# A minibinder on the helical surface of a DUF6879 protein

The surface covered by the binder was mostly helical, with hydrophobic patches lying among charged side chains and further contributions from nearby strands and loops. It belonged to the target, a DUF6879 domain-containing protein from Pseudonocardiales.

Target sequence: MRLLDVDELGTHLDCYRQRLFRMETLPAYAVSADGDDYHRWVAGEREPTWERKQPWLDVLRADRVARKIRYRVRILSKELTDYERYACEWGYALNAEAGEDIRVLRRGEHDIPSGIIERDFWVVDDDQVVAMHYDKHGQFEGAEPLPWSYSGMYRNTRDVAWAAGEPFGPWWARHPELHRYVAA

Starting binder: SAAAFLRSLDMDELILYIRALRRFRRERGSERAGERVVPGDVSPEEFAELRAFMREEAADLLRRAERRR

All structures and outcomes here were predicted computationally and remain unverified by experiment. Each variant was made from, and compared with, the best binder so far, called the baseline.

## The target's helix from Arg52 to Val65

R69M replaced the binder's terminal arginine, which rested against target Val65. With this change, predicted engagement with the target was preserved, and the baseline stayed as it was. Met69 also lay against Val65, suggesting that this contact needed no positive charge.

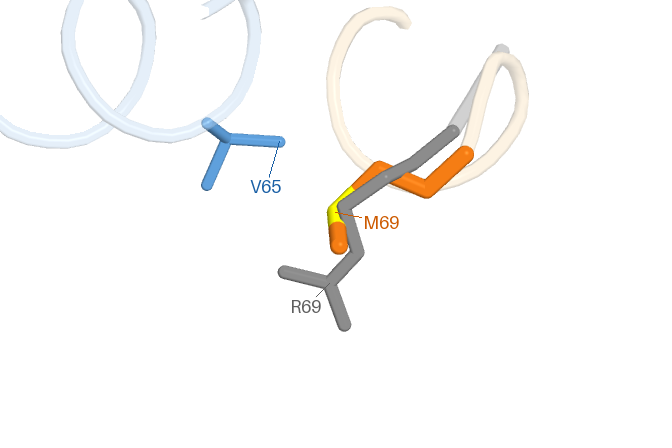
R69M beside target Val65, with the old side chain in gray, the new one in orange and the target's residues in blue. Dashes in these pictures mark polar contacts in a single prediction; the description keeps to bonds found in a majority of the models.

E13Q altered a glutamate in binder helix 2 that formed salt bridges with target Arg52 and Lys53 and leaned on Trp56. The change spared predicted affinity but was not kept. Gln13 touched Arg52 and hydrogen-bonded to its backbone, which may have compensated for the lost salt bridges.

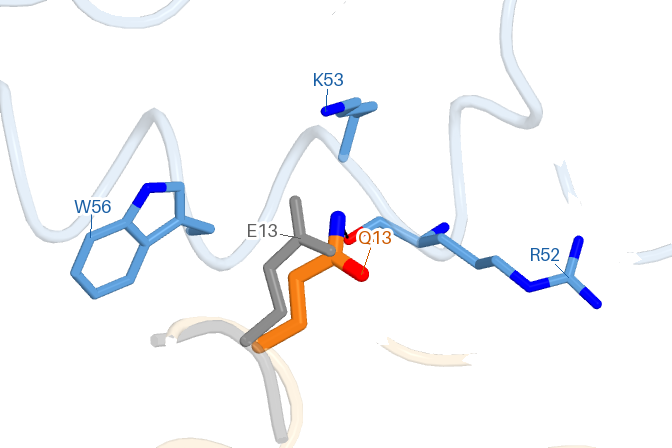
E13Q with target Arg52, Lys53 and Trp56.

L9V and A59R came together. The binder's loop residue Leu9 touched target Arg52, while its Ala59, in helix 3, only grazed target Asp58. Modelled binding was essentially untouched, and neither change was retained. Val9 still reached Arg52 and Arg59 found no lasting partner, which probably explained the indifference.

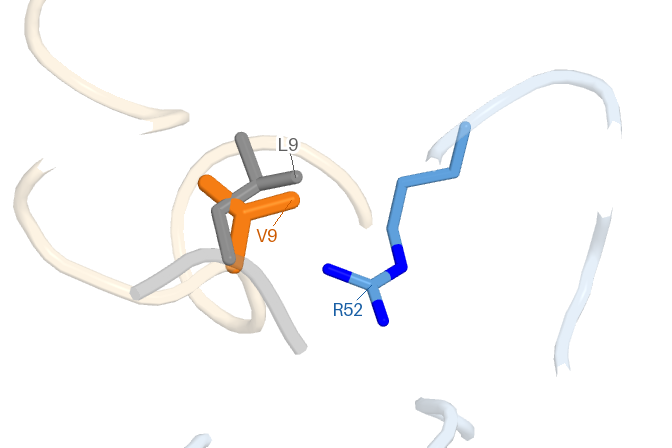
L9V beside target Arg52.

E13V removed the binder glutamate that met target Arg52, Lys53 and Trp56. When the binder took on valine, its predicted engagement was impaired. Val13 kept only the Trp56 contact. Since glutamine had been tolerated, the likely requirement was a longer polar side chain, charged or not, although valine's poor fit to helices may also have mattered.

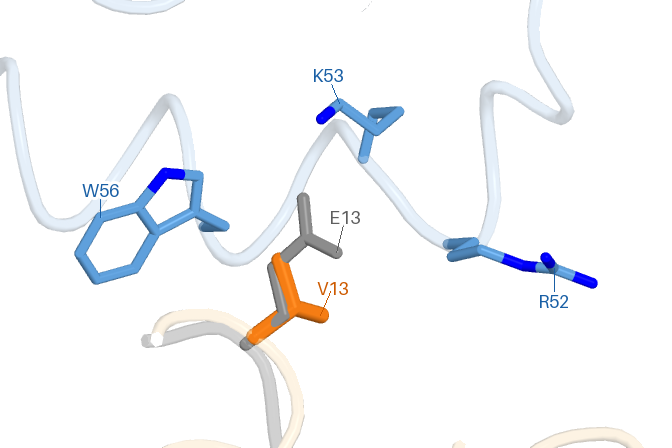
E13V with target Arg52, Lys53 and Trp56.

A65W enlarged an alanine in binder helix 3 that sat against target Ala62 and Val65. The change compromised predicted affinity. Trp65 merely brushed Val65, and binder Arg69 lost its own contact there. The helices probably lay too close together to admit an indole ring.

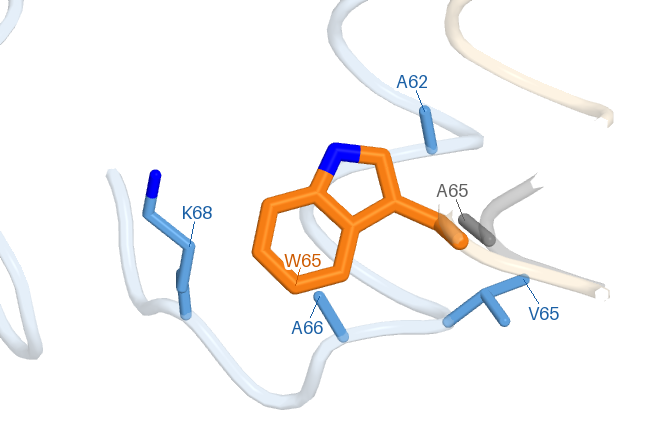
A65W with target Ala62, Val65, Ala66 and Lys68.

## The hydrophobic patch around target Val6 and Leu9

M11L changed a methionine in binder helix 2 that reached target Leu9, Met132 and Phe140. Binding was predicted to be weaker. Leu11 retained only Phe140, suggesting that a shorter, branched side chain could not span the patch as flexible methionine had.

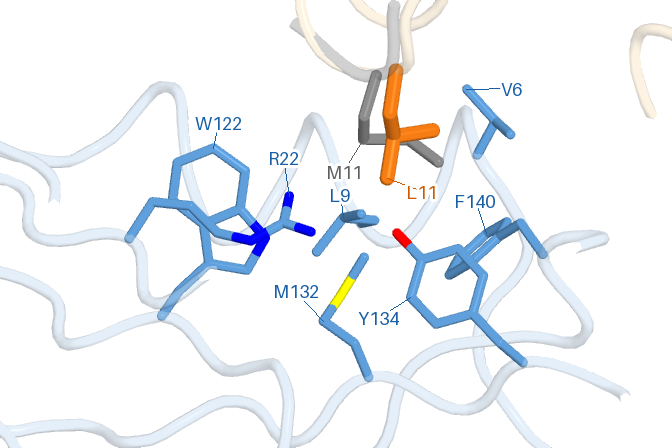
M11L among target residues including Leu9, Met132 and Phe140.

L14V shortened a leucine in the same binder helix that rested on target Val6. With valine in place, modelled engagement was impaired. Val14 still touched Val6, but the binder shifted, its Met11 leaving target Leu9 and its Arg19 losing a hydrogen bond to the backbone of target Asp7. Leucine's length may have helped set the position of the helix.

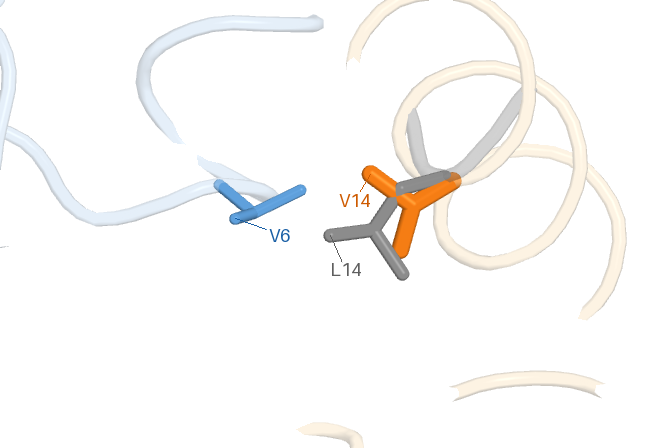
L14V beside target Val6.

I15Q put an amide in place of binder Ile15, which lay in helix 2 against target Val6 and Leu9. The change severely compromised predicted affinity. The binder could no longer be placed reliably, so no new contacts could be read. Burying a polar group against two hydrocarbon side chains was a plausible cause.

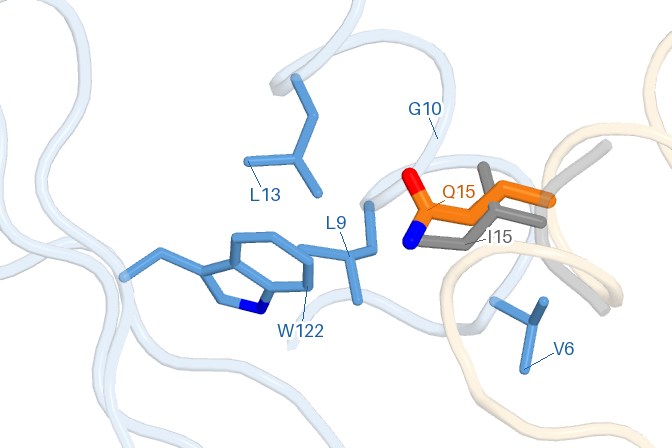
I15Q with target Val6, Leu9, Gly10, Leu13 and Trp122.

E13A and I15V trimmed two binder residues: the glutamate facing target Arg52, Lys53 and Trp56, and the isoleucine facing target Val6 and Leu9. Computed binding was far poorer, and no dependable arrangement of the complex emerged. Polar and hydrophobic contacts may have weakened together, but neither change was tested alone.

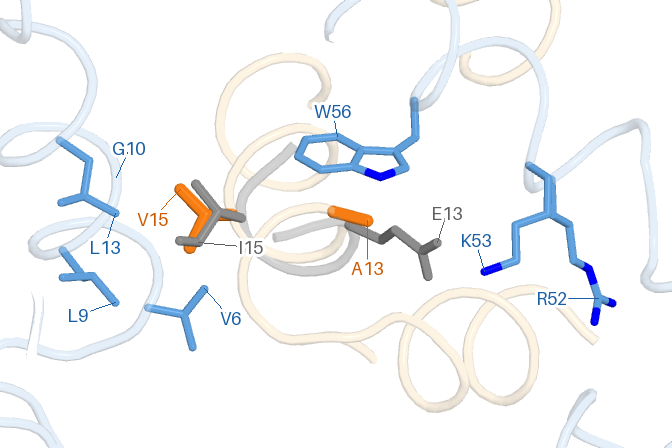
I15V and E13A with target residues including Val6, Leu9, Arg52, Lys53 and Trp56.

## Acidic side chains at target Asp5, Glu8 and Glu51

R36H replaced a binder loop arginine that formed salt bridges with target Asp5 and Glu8 while lying near the like-charged Arg2. With histidine, expected engagement was preserved, and the starting design remained the baseline. His36 hydrogen-bonded to both acids. Those bonds, along with less repulsion from Arg2, may have offset the lost ion pairs.

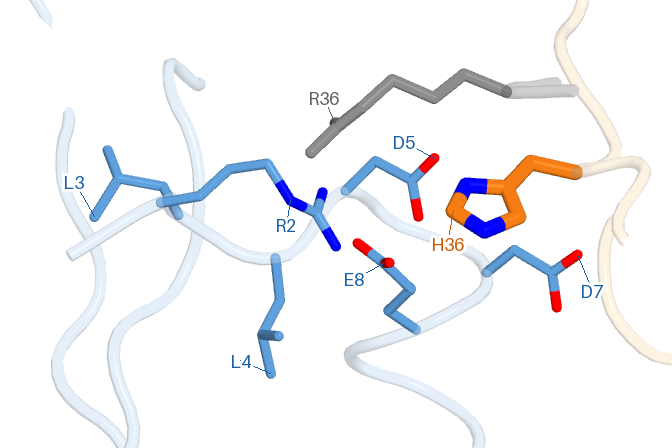
R36H with target residues including Arg2, Asp5 and Glu8.

R51K exchanged one basic residue for another in binder helix 3, where arginine lay against target Glu51 in a salt bridge. The change boosted predicted affinity, and this variant became the baseline. Lys51 made the same kinds of contact with Glu51, so the contacts did not explain the gain.

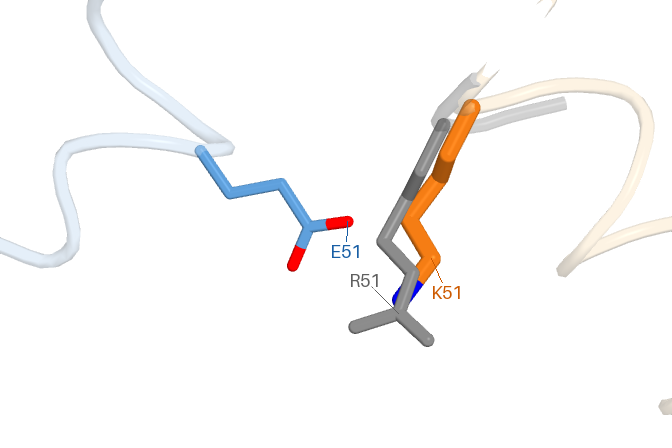
R51K beside target Glu51.

## The target's N-terminal helix and its neighbours

I15L and A48E were made together on the Lys51 baseline. Binder Ile15 touched target Val6 and Leu9, whereas binder Ala48, in helix 3, had no regular partner. Binding was predicted to suffer. Leu15 kept both contacts and added target Trp122, but binder Arg19 and Arg22 each lost some contact with target Asp7, and the new Glu48 lay near target Glu51. Altered packing, charge repulsion or both could have been responsible.

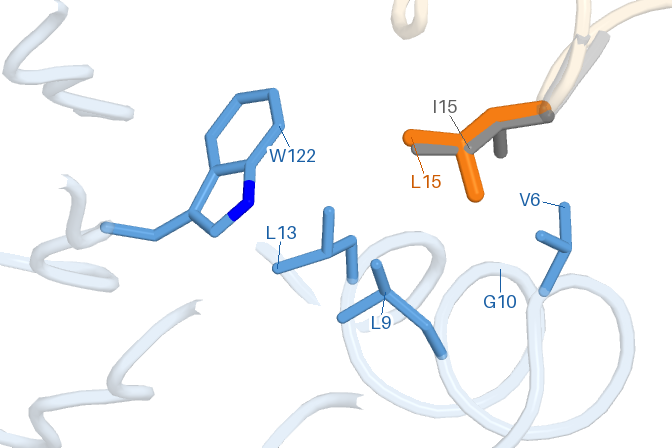
I15L with target Val6, Leu9, Gly10, Leu13 and Trp122.

R19Q neutralized an arginine in binder helix 2 that formed salt bridges with target Asp7 and Asp14, lay across Gly10, and hydrogen-bonded to Thr11 and the Asp7 backbone. With this change, predicted engagement was impaired. Gln19 touched Gly10 and Asp14 and bonded to the Gly10 backbone. It probably lacked the reach and charge to hold both acids, and a new salt bridge from binder Arg23 to Asp14 did not make up the difference.

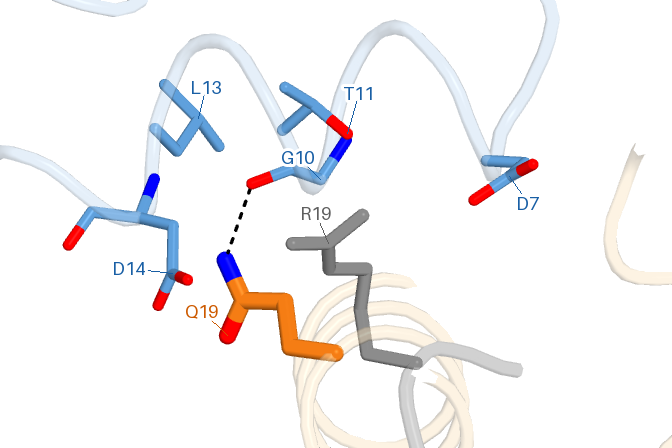
R19Q with target Asp7, Gly10, Thr11, Leu13 and Asp14.

M11Y introduced a ring at binder Met11, which in this baseline touched target Met132 and Phe140. The change sharply reduced predicted affinity and left the binder's placement uncertain. Taken with M11L, this suggested a site suited to a long, slender side chain, with little tolerance for branching or rigid bulk.

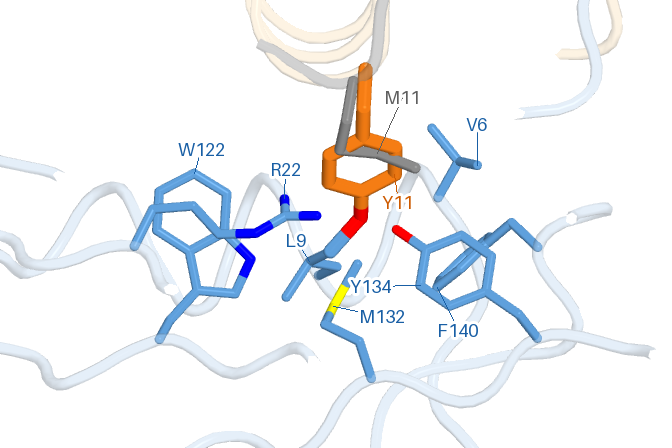
M11Y among target residues including Trp122, Met132, Tyr134 and Phe140.

## Target Arg52 and the stretch from Val31 to Asp37

F5W was paired with S30T. Phe5, in binder helix 1, lay against target Arg52, while Ser30, in a binder loop, made no persistent target contact. Predicted binding was greatly improved, and both changes joined Lys51 in the baseline. Trp5 stayed on Arg52 and Thr30 remained without a partner. Nearby, binder Arg7 gained packing against target Asp34, and binder Ser8 gained hydrogen bonds to the backbone of target Asp36 and Asp37. The broader ring may have suited arginine's flat, charged end and seated helix 1 better, but its effect was never separated from that of S30T.

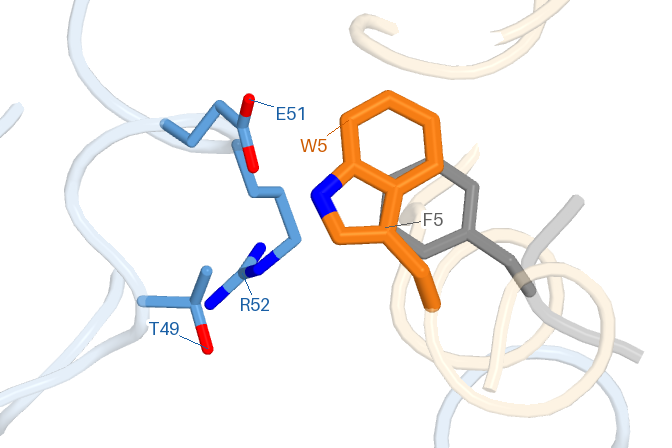
F5W with target Thr49, Glu51 and Arg52.

D10Q and R55P changed the binder's loop residue Asp10, which skimmed target Ser32, and its helix 3 residue Arg55, which skimmed target Pro55. With both in place, modelled engagement was severely impaired. Gln10 made only glancing contacts, including target Arg52 and Tyr86, and the new proline settled against target Pro55. The contacts just gained by binder Arg7 and Ser8 disappeared. Proline may have distorted helix 3, or losing aspartate may have unsettled the start of helix 2.

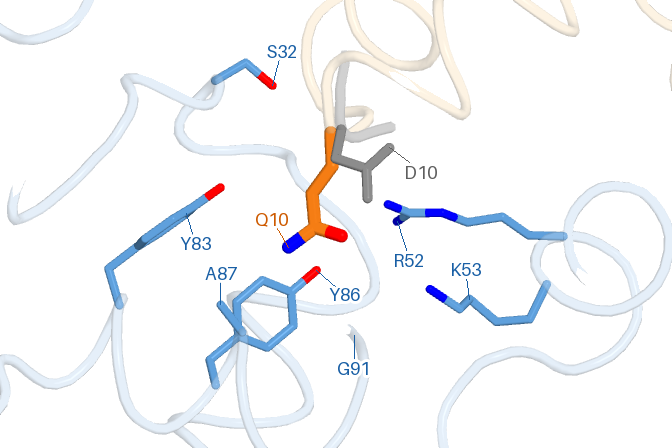
D10Q with target residues including Ser32, Arg52, Lys53 and Tyr86.

W5R and R7M both altered binder helix 1, where Trp5 rested on target Arg52 and Arg7 held target Asp34 through a salt bridge and a hydrogen bond to its backbone. The pair heavily compromised predicted affinity. The binder moved, with Arg5 making a backbone-to-backbone hydrogen bond to target Val31 and Met7 scarcely touching the surface. Binder Asp12 also lost its salt bridge to target Arg72. Removing the ring, the ion pair or both probably dislodged helix 1.

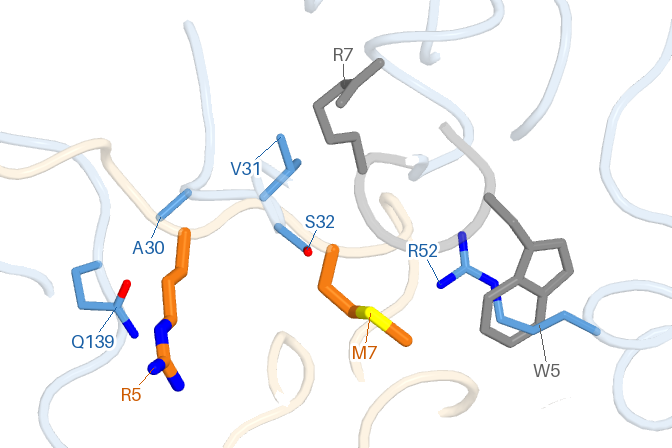
R7M and W5R near target Val31, Ser32 and Arg52, with the old binder laid onto the new pose.

## What the target favored

The best design carried F5W, S30T and R51K. It was predicted to bind far better than the starting binder, with a confidently modelled interface.

Final binder: SAAAWLRSLDMDELILYIRALRRFRRERGTERAGERVVPGDVSPEEFAELKAFMREEAADLLRRAERRR

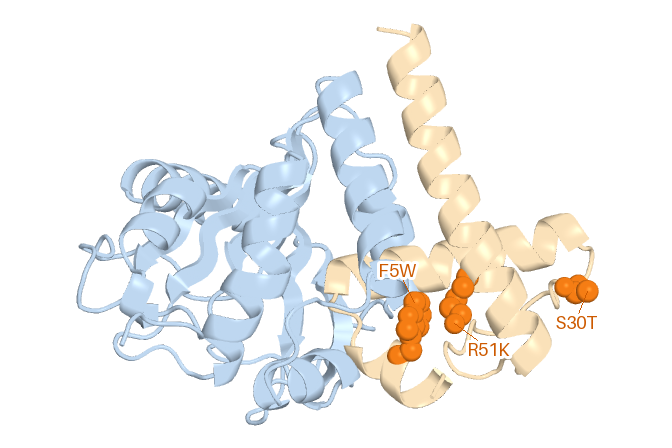
The final complex, with the target in pale blue, the binder in pale orange and the side chains of F5W, S30T and R51K as orange spheres.

The predictions favored a closely fitted hydrophobic face on binder helix 2: flexible Met11 against target Met132 and Phe140, Leu14 against target Val6, and Ile15 against target Val6 and Leu9. Around it, they favored binder Arg19 spanning target Asp7 and Asp14, and glutamate or glutamine at binder position 13 facing target Arg52.

In binder helix 1, the preferred combination placed aromatic Trp5 on target Arg52 and basic Arg7 on target Asp34, although neither was tested alone. In helix 3, the predictions favored lysine opposite target Glu51 and a small residue at position 65. Binder positions 9, 36 and 69 tolerated the replacements tried.

The predictions argued against branching or a ring at binder position 11, valine at 13 or 14, a polar group at 15, loss of arginine at 19 and bulk at 65. Less certainly, because these came in paired changes, they also argued against an acid near target Glu51 and a proline within binder helix 3.